# Side chains at the interface of a minibinder and cytidine deaminase

The surface of cytidine deaminase covered by this binder consisted of a helix near the start of the chain, the strands beside it and the surrounding loops. It offered leucines, alanines and a tyrosine, mixed with charged side chains of both signs.

Target sequence: MLSDAERTQLLEAATLAAARAYVPYSHFRVGAAVLTEQGTVHAGCNVENASYGLTICAERNALFQMVATAPRPIAVRAILIYTPSPAPTAPCGACRQVLHEFGPRCAVLCVCDGPDQIATTLDQLLPAAFGPRSLD

Starting binder sequence: SAEERRQALFARYLSKEKFGEFFAAIITFLNNMVQMGQYNESGKRTIARIVEIIREQLTPEEFEEFMEEFEEFMEEFEEIIAAQ

The two are predicted to dock like this:
Amino acid sequence: MLSDAERTQLLEAATLAAARAYVPYSHFRVGAAVLTEQGTVHAGCNVENASYGLTICAERNALFQMVATAPRPIAVRAILIYTPSPAPTAPCGACRQVLHEFGPRCAVLCVCDGPDQIATTLDQLLPAAFGPRSLD
Amino acid sequence: SAEERRQALFARYLSKEKFGEFFAAIITFLNNMVQMGQYNESGKRTIARIVEIIREQLTPEEFEEFMEEFEEFMEEFEEIIAAQ
Repeated sequence: MLSDAERTQLLEAATLAAARAYVPYSHFRVGAAVLTEQGTVHAGCNVENASYGLTICAERNALFQMVATAPRPIAVRAILIYTPSPAPTAPCGACRQVLHEFGPRCAVLCVCDGPDQIATTLDQLLPAAFGPRSLD
Repeated sequence: SAEERRQALFARYLSKEKFGEFFAAIITFLNNMVQMGQYNESGKRTIARIVEIIREQLTPEEFEEFMEEFEEFMEEFEEIIAAQ
């Protein structure tokens, strides 16, 4: 379970990353921050492309930054995802699969502009036995 | 209540046609810090860092316009926090 200090650190990193997002088409700035088991934090933002199949989500961007810089061994303890929406949004299937590679039971926190949050684990999001809205 | 005033302030700035995408990040950070009871000097430094990132993405004229709205927003936000 994440401490308040760890949650604050992830929130700071994710919101800073979201501010840097490259989103000329949607103006929908998303940020993500990953906490490793060794205690390092890595953040990413979405990077849009005119061909939406080439758009990179914030979660994957953060994981790529982690792999490029984190000390080994790599294991994800938690990810926080910020979306500028009134309700929180769980990561998409592709992002869940990439995240599963590094932290199959990691904590997943989804925050938004509103007061609600998703707080779950990646294994509860896979493979469809359970959804984030079943925990209110 | 202070929470109702805060949410009304946030909704007003999120709905603005200009700069709303930048206010969204600021508001999410502030809302979470207040809910955790942790709005303090460290949080103020993070807001300043977010504002610097915004500056990099705007022309100088656009940034001056943004700062006028941001300063009004922060003044009202801090007034609400001080009253609770």

The binder was a helical protein of 84 residues that met the target mainly through its second and third helices. Each variant in this ranked series was built from the best design so far and compared with it. All structures and binding effects were computed rather than measured, and may be mistaken.

Trial 1. Gln35Arg, in the binder's second helix, was predicted to be helpful and was kept. Both glutamine and arginine only grazed the target's Pro115 and Gln117. Arginine added reach and a positive charge, but the contacts did not explain the gain.

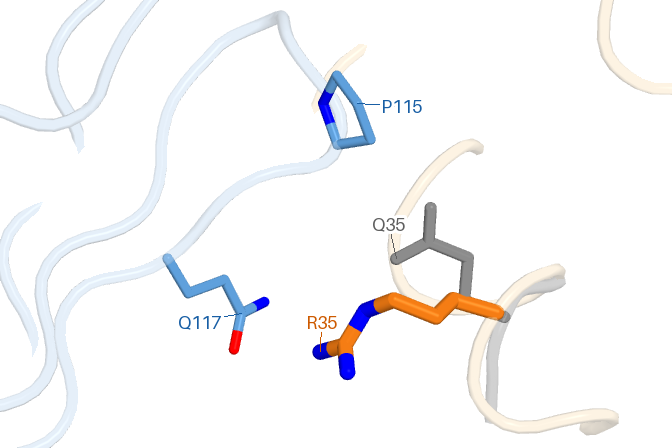
Gln35Arg beside target Pro115 and Gln117, with the old side chain in gray, the new one in orange and target residues in blue. Throughout, dashed lines are the polar contacts of just the one model drawn; only those that persist from model to model count as bonds in the text.

Trial 2. Glu21Arg, Ala25Leu, Arg35Val and Ile53Met together had a negative predicted effect and were dropped. The variant could not be placed reliably on the target. Previously, the binder's Glu21 had formed a salt bridge with target Arg29, and its Ile53 had rested on target Leu16, Ala19 and Arg20. Putting one arginine opposite another may have caused repulsion, though any of the replacements could have contributed.

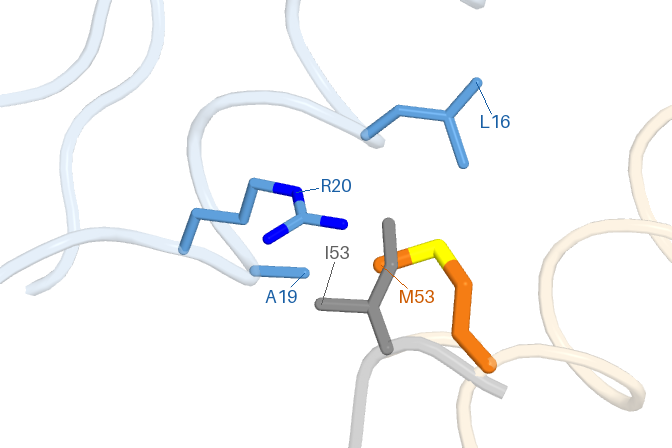
Ile53Met with target Leu16, Ala19 and Arg20.

Trial 3. Glu21His, Ala25Met, Phe29His and Met33Trp were predicted to be very harmful as a set, and were discarded. No dependable bound structure emerged. The binder's Phe29 had lain against Leu11, Glu12 and Thr15 of the target helix, a patch that a smaller, more polar histidine might cover poorly. Glu21His also removed the negative charge facing target Arg29.

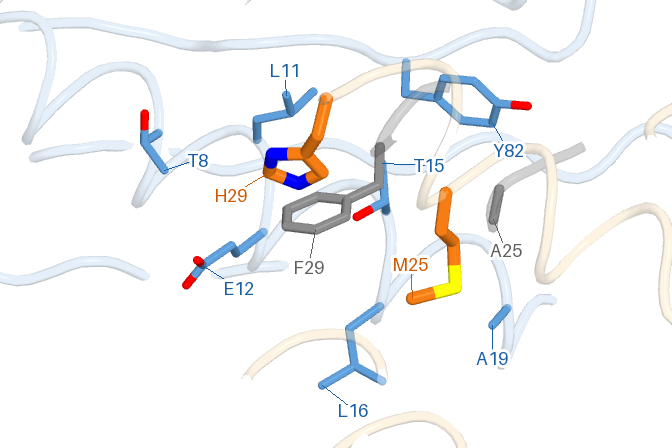
Phe29His and Ala25Met near target Leu11, Glu12, Thr15, Ala19 and Tyr82.

Trial 4. For Phe29Tyr, Asn32Ile, Gln38Asn and Ile50Asn, the predicted effect was strongly negative, so none was retained. With the variant's position uncertain, only the old contacts offered clues. Isoleucine could not reproduce the side-chain hydrogen bond from binder Asn32 to target Gln117, and shortening binder Gln38 may have put target Thr8 out of reach. Ile50Asn also introduced a polar group where hydrocarbon had met target Leu16.

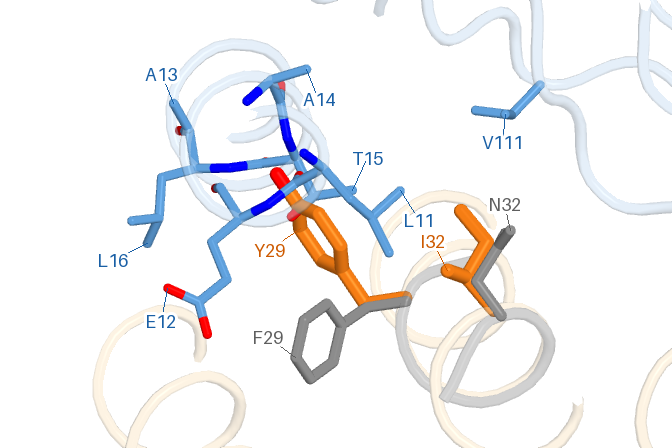
Phe29Tyr and Asn32Ile overlaid on the earlier design's pose, near target Leu11, Glu12, Thr15 and Val111.

Trial 5. Thr28Ser, Asn31Tyr, Asn32Met and Ile53Leu were predicted to do considerable harm and were left behind. The binder's Thr28, Asn31 and Asn32 had made hydrogen bonds along the target stretch from Cys112 to Gln117. Disturbing these small polar residues together plausibly undid that network, but there was no trustworthy model of the new complex to confirm it.

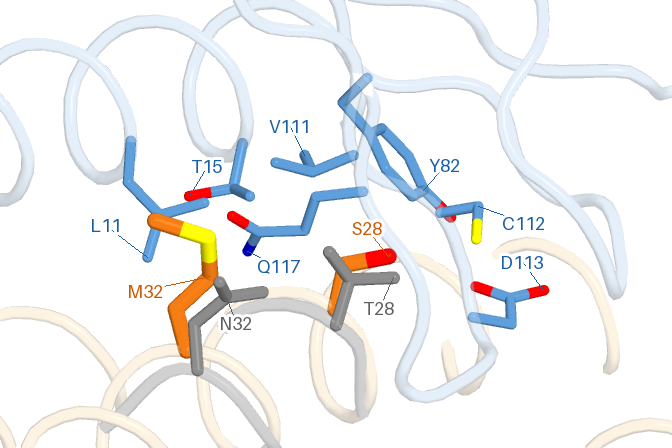
Asn32Met and Thr28Ser overlaid on the earlier design's pose, near target Leu11, Tyr82, Cys112, Asp113 and Gln117.

Trial 6. Ala25Tyr, Phe29His, Arg35Gln and Arg49Phe had a large negative predicted effect, and the best design so far stood. How this variant would sit was unclear. The backbone of binder Ala25 had been close enough to hydrogen-bond to target Tyr82, so a bulky ring may not have fitted there. The set also undid the first trial's replacement and altered side chains covering target Leu11 and Leu16.

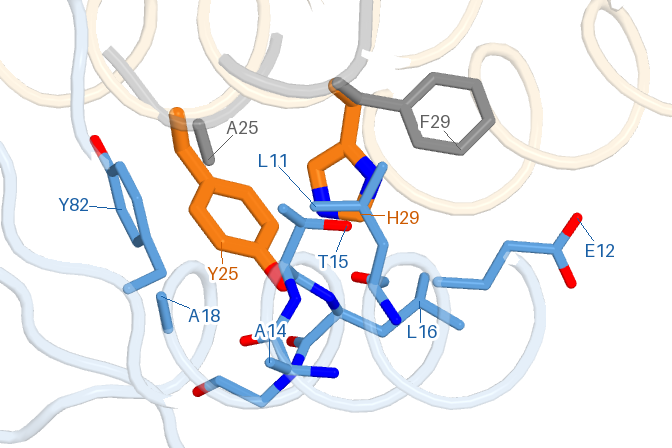
Ala25Tyr and Phe29His overlaid on the earlier design's pose, near target Leu11, Thr15, Ala18 and Tyr82.

Trial 7. Phe22Tyr, in the second helix, was predicted to be harmless but no improvement, so phenylalanine stayed. Both rings lay against target Arg29, and tyrosine added a hydrogen bond to it. Elsewhere, binder Thr28 lost its packing against target Cys112. The two changes may have cancelled, or the new bond may have been worth little in competition with water.

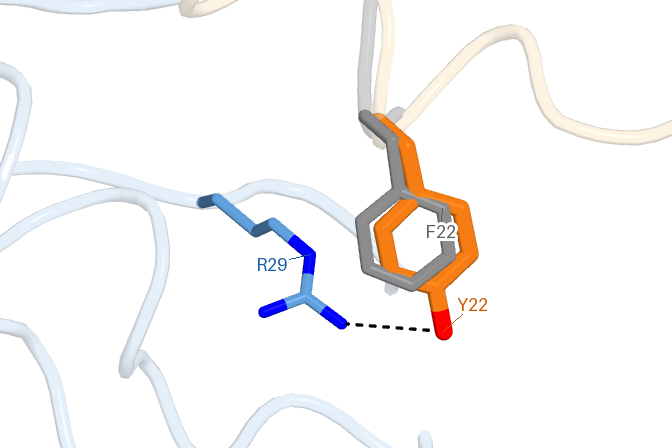
Phe22Tyr beside target Arg29.

Trial 8. Ala25Val, also in the second helix, was predicted to be very helpful and was carried forward. Alanine had offered only a backbone hydrogen bond to target Tyr82. Valine kept that bond and nestled among target Thr15, Ala18, Ala19, Arg29 and Tyr82, suggesting that its extra methyl groups filled a small hollow. Farther away, binder Arg35 gained a hydrogen bond to the backbone of target Gly114, and binder Ile50 met target Thr15.

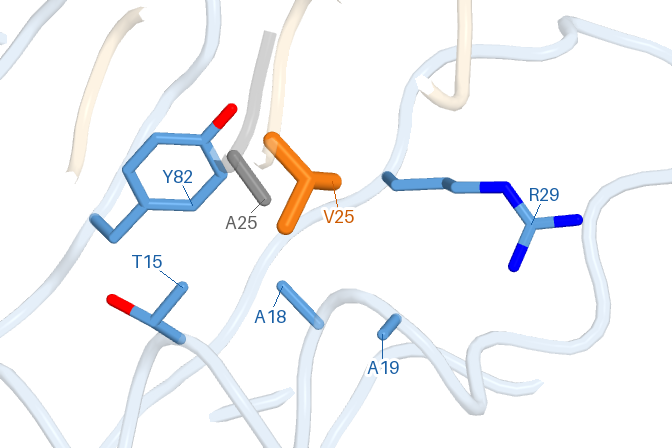
Ala25Val among target Thr15, Ala18, Ala19, Arg29 and Tyr82.

Trial 9. The predicted effect of Leu14Arg, in the first helix, was positive, and it joined the best design so far. Leucine had only brushed target Asp113, whereas arginine formed a salt bridge with it. Nearby, binder Thr28 traded its hydrogen bond to Asp113 for packing against that residue and target Pro84. A backbone hydrogen bond to target Tyr82 shifted from binder Ala24 to Phe29, and binder Asn32 lost its bond to target Gln117. The new charge pair probably helped outweigh those losses.

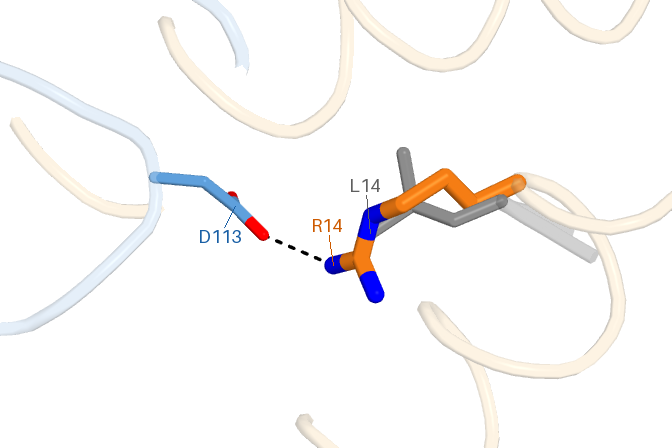
Leu14Arg beside target Asp113.

Trial 10. Thr28Ile, Arg35Glu, Met36Ala and Ser42Asp were together predicted to be severely harmful and were rejected. No reliable complex was obtained, but charge offered a possible reason. Binder Arg35 had bonded to the backbone of target Asp113 and Gly114, and binder Ser42 to target Glu12, so both new acids would have landed near acidic residues. The set also changed binder Thr28 and trimmed Met36, which had leaned on target Thr8.

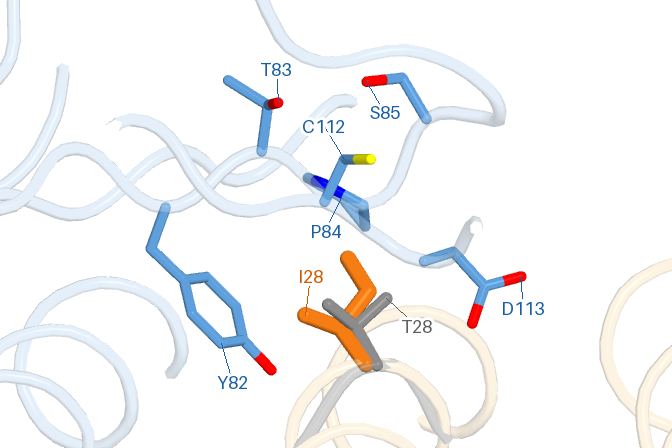
Thr28Ile overlaid on the earlier design's pose, near target Tyr82, Pro84, Cys112 and Asp113.

Trial 11. Phe22Gln, Ile27His, Thr28Tyr and Met33Ile gave a strongly negative predicted effect and were not kept. Binder Thr28 had fitted among target Tyr82, Pro84, Cys112 and Asp113, whereas tyrosine lay against Leu11, Thr15, Tyr82 and Val111. Hydrogen bonds from the backbones of binder Val25 and Phe29 to target Tyr82 vanished, as did one from binder Asn31 to target Asp113, although binder Ala24 regained its bond. The large ring may have displaced the helix, while the binder's new Gln22 and Ile33 scarcely reached the target.

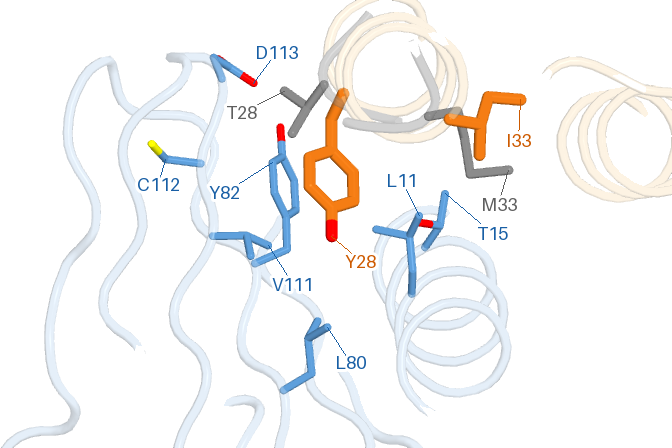
Thr28Tyr and Met33Ile near target Leu11, Thr15, Tyr82, Val111 and Asp113.

Trial 12. Glu21Asp was predicted to be neutral, and glutamate remained. The shorter acid preserved the salt bridge with target Arg29 and the packing against target His27 and Arg29, losing only the hydrogen bond to His27. Charge therefore seemed to matter more than reach beside this loop.

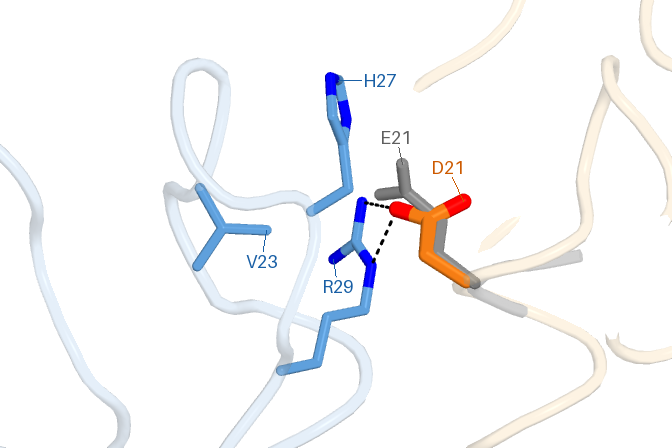
Glu21Asp with target Val23, His27 and Arg29.

Trial 13. Ile27Thr, Gly43Ala, Ile50Val and Thr59Ser were jointly predicted to be helpful, and all were adopted. The contacts gave no clear reason. Binder positions 27 and 43 stayed at the fringe of the interface, and 59 had no lasting contact. Valine at 50 touched target Thr15 more lightly than isoleucine had, and binder Met33 eased off target Leu11. Alanine in place of glycine may have steadied the third helix, but it was never tested alone.

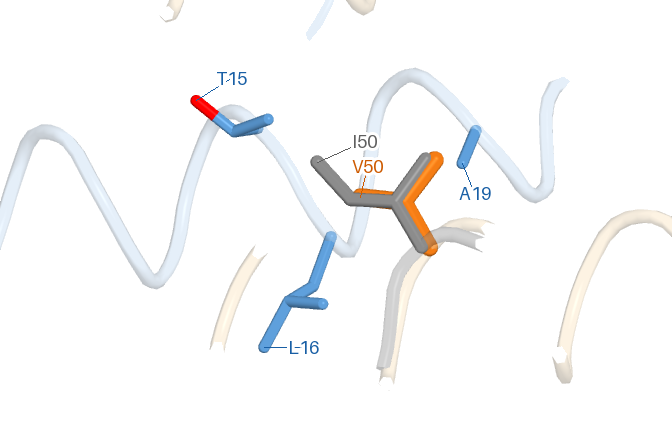
Ile50Val with target Thr15, Leu16 and Ala19.

Trial 14. With Arg14His, Phe22Asp, Ala24Met and Asn32Lys, the predicted effect was sharply negative, and the set was dropped. New contacts did form: binder Asp22 paired with target Arg29, Met24 reached target Asp113, and Lys32 bonded to the target backbone at Gly114 instead of Cys112. However, His14 lacked arginine's salt bridge to target Asp113, and the binder's Thr28, Phe29 and Arg35 all lost contacts. Those losses may have counted for more than the gains.

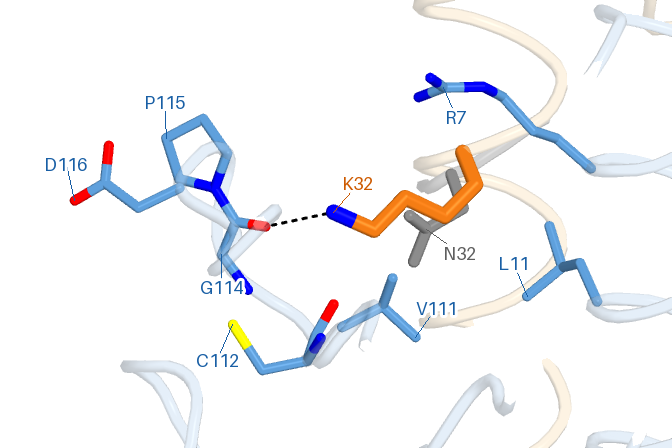
Asn32Lys near target Leu11, Val111, Cys112 and Gly114.

Trial 15. Met33Val, late in the second helix, was predicted to be harmless, with no advantage to carry forward. Methionine had skimmed target Thr8, Leu11 and Glu12, and valine skimmed only Leu11. In this design, the position apparently had little to lose.

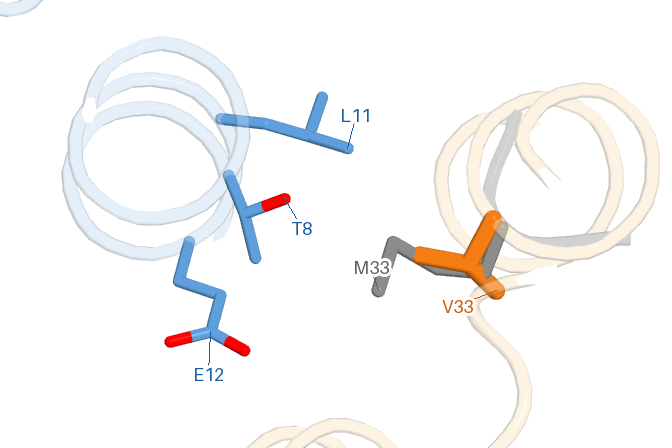
Met33Val with target Thr8, Leu11 and Glu12.

Trial 16. Phe22Asp, Phe29Ile, Asn31Met and Met33Arg were predicted to be highly harmful in combination and were discarded. Of binder Phe29's contacts, isoleucine retained only the one with target Thr15. Methionine at 31 lay against target Asp113 and Gly114 without asparagine's hydrogen bonds, and binder Thr28 and Arg35 also lost contacts with that loop. New salt bridges, from binder Asp22 to target Arg29 and binder Arg33 to target Glu12, seemingly could not compensate.

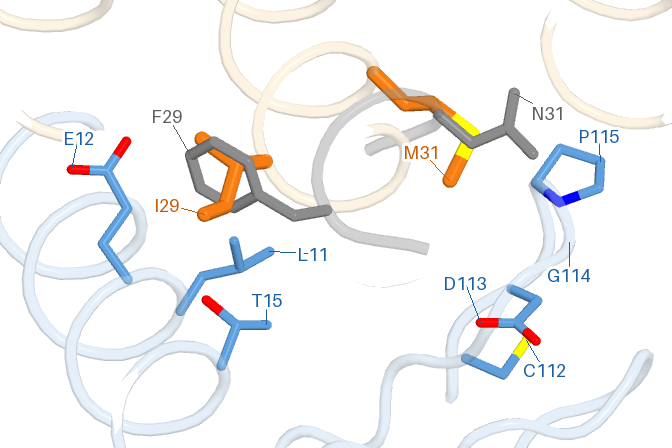
Phe29Ile and Asn31Met near target Leu11, Glu12, Thr15, Asp113 and Gly114.

The best design overall came from trial 13 and was predicted to be far better than the start. It carried Leu14Arg, Ala25Val, Ile27Thr, Gln35Arg, Gly43Ala, Ile50Val and Thr59Ser.

Final binder sequence: SAEERRQALFARYRSKEKFGEFFAVITTFLNNMVRMGQYNESAKRTIARVVEIIREQLSPEEFEEFMEEFEEFMEEFEEIIAAQ

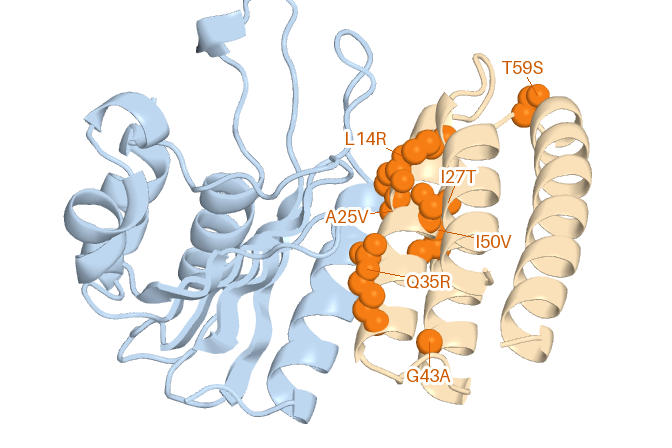
The whole final complex, with the target in pale blue, the binder in pale orange and side chains that differ from the start as orange spheres.

Against this target, the predictions favored a closely fitted second helix. Its clearest preference was a compact, branched hydrophobic residue, valine, at binder position 25. Alongside it, Phe29 covered the target helix, Thr28 tucked against target Tyr82 and the adjoining loops, and Asn31 and Asn32 hydrogen-bonded to target Asp113 and Cys112. From the third helix, Thr46, Arg49 and Ile53 covered target Leu16.

Around that center, the predictions favored complementary charges. Arginines at binder positions 14 and 35, facing the target's Asp113 loop, each helped alone. Either acid served at position 21 opposite target Arg29, and binder Glu56 paired with target Arg20. Position 22 accepted phenylalanine or tyrosine, and 33 accepted methionine or valine.

The predictions disfavored sets with residues larger than valine at binder position 25, replacements of Thr28, Phe29, Asn31 or Asn32, or like charges facing each other. Those warnings all came from combined replacements, so individual blame remained uncertain. Extra salt bridges did not rescue variants that gave up the central packing and hydrogen bonds.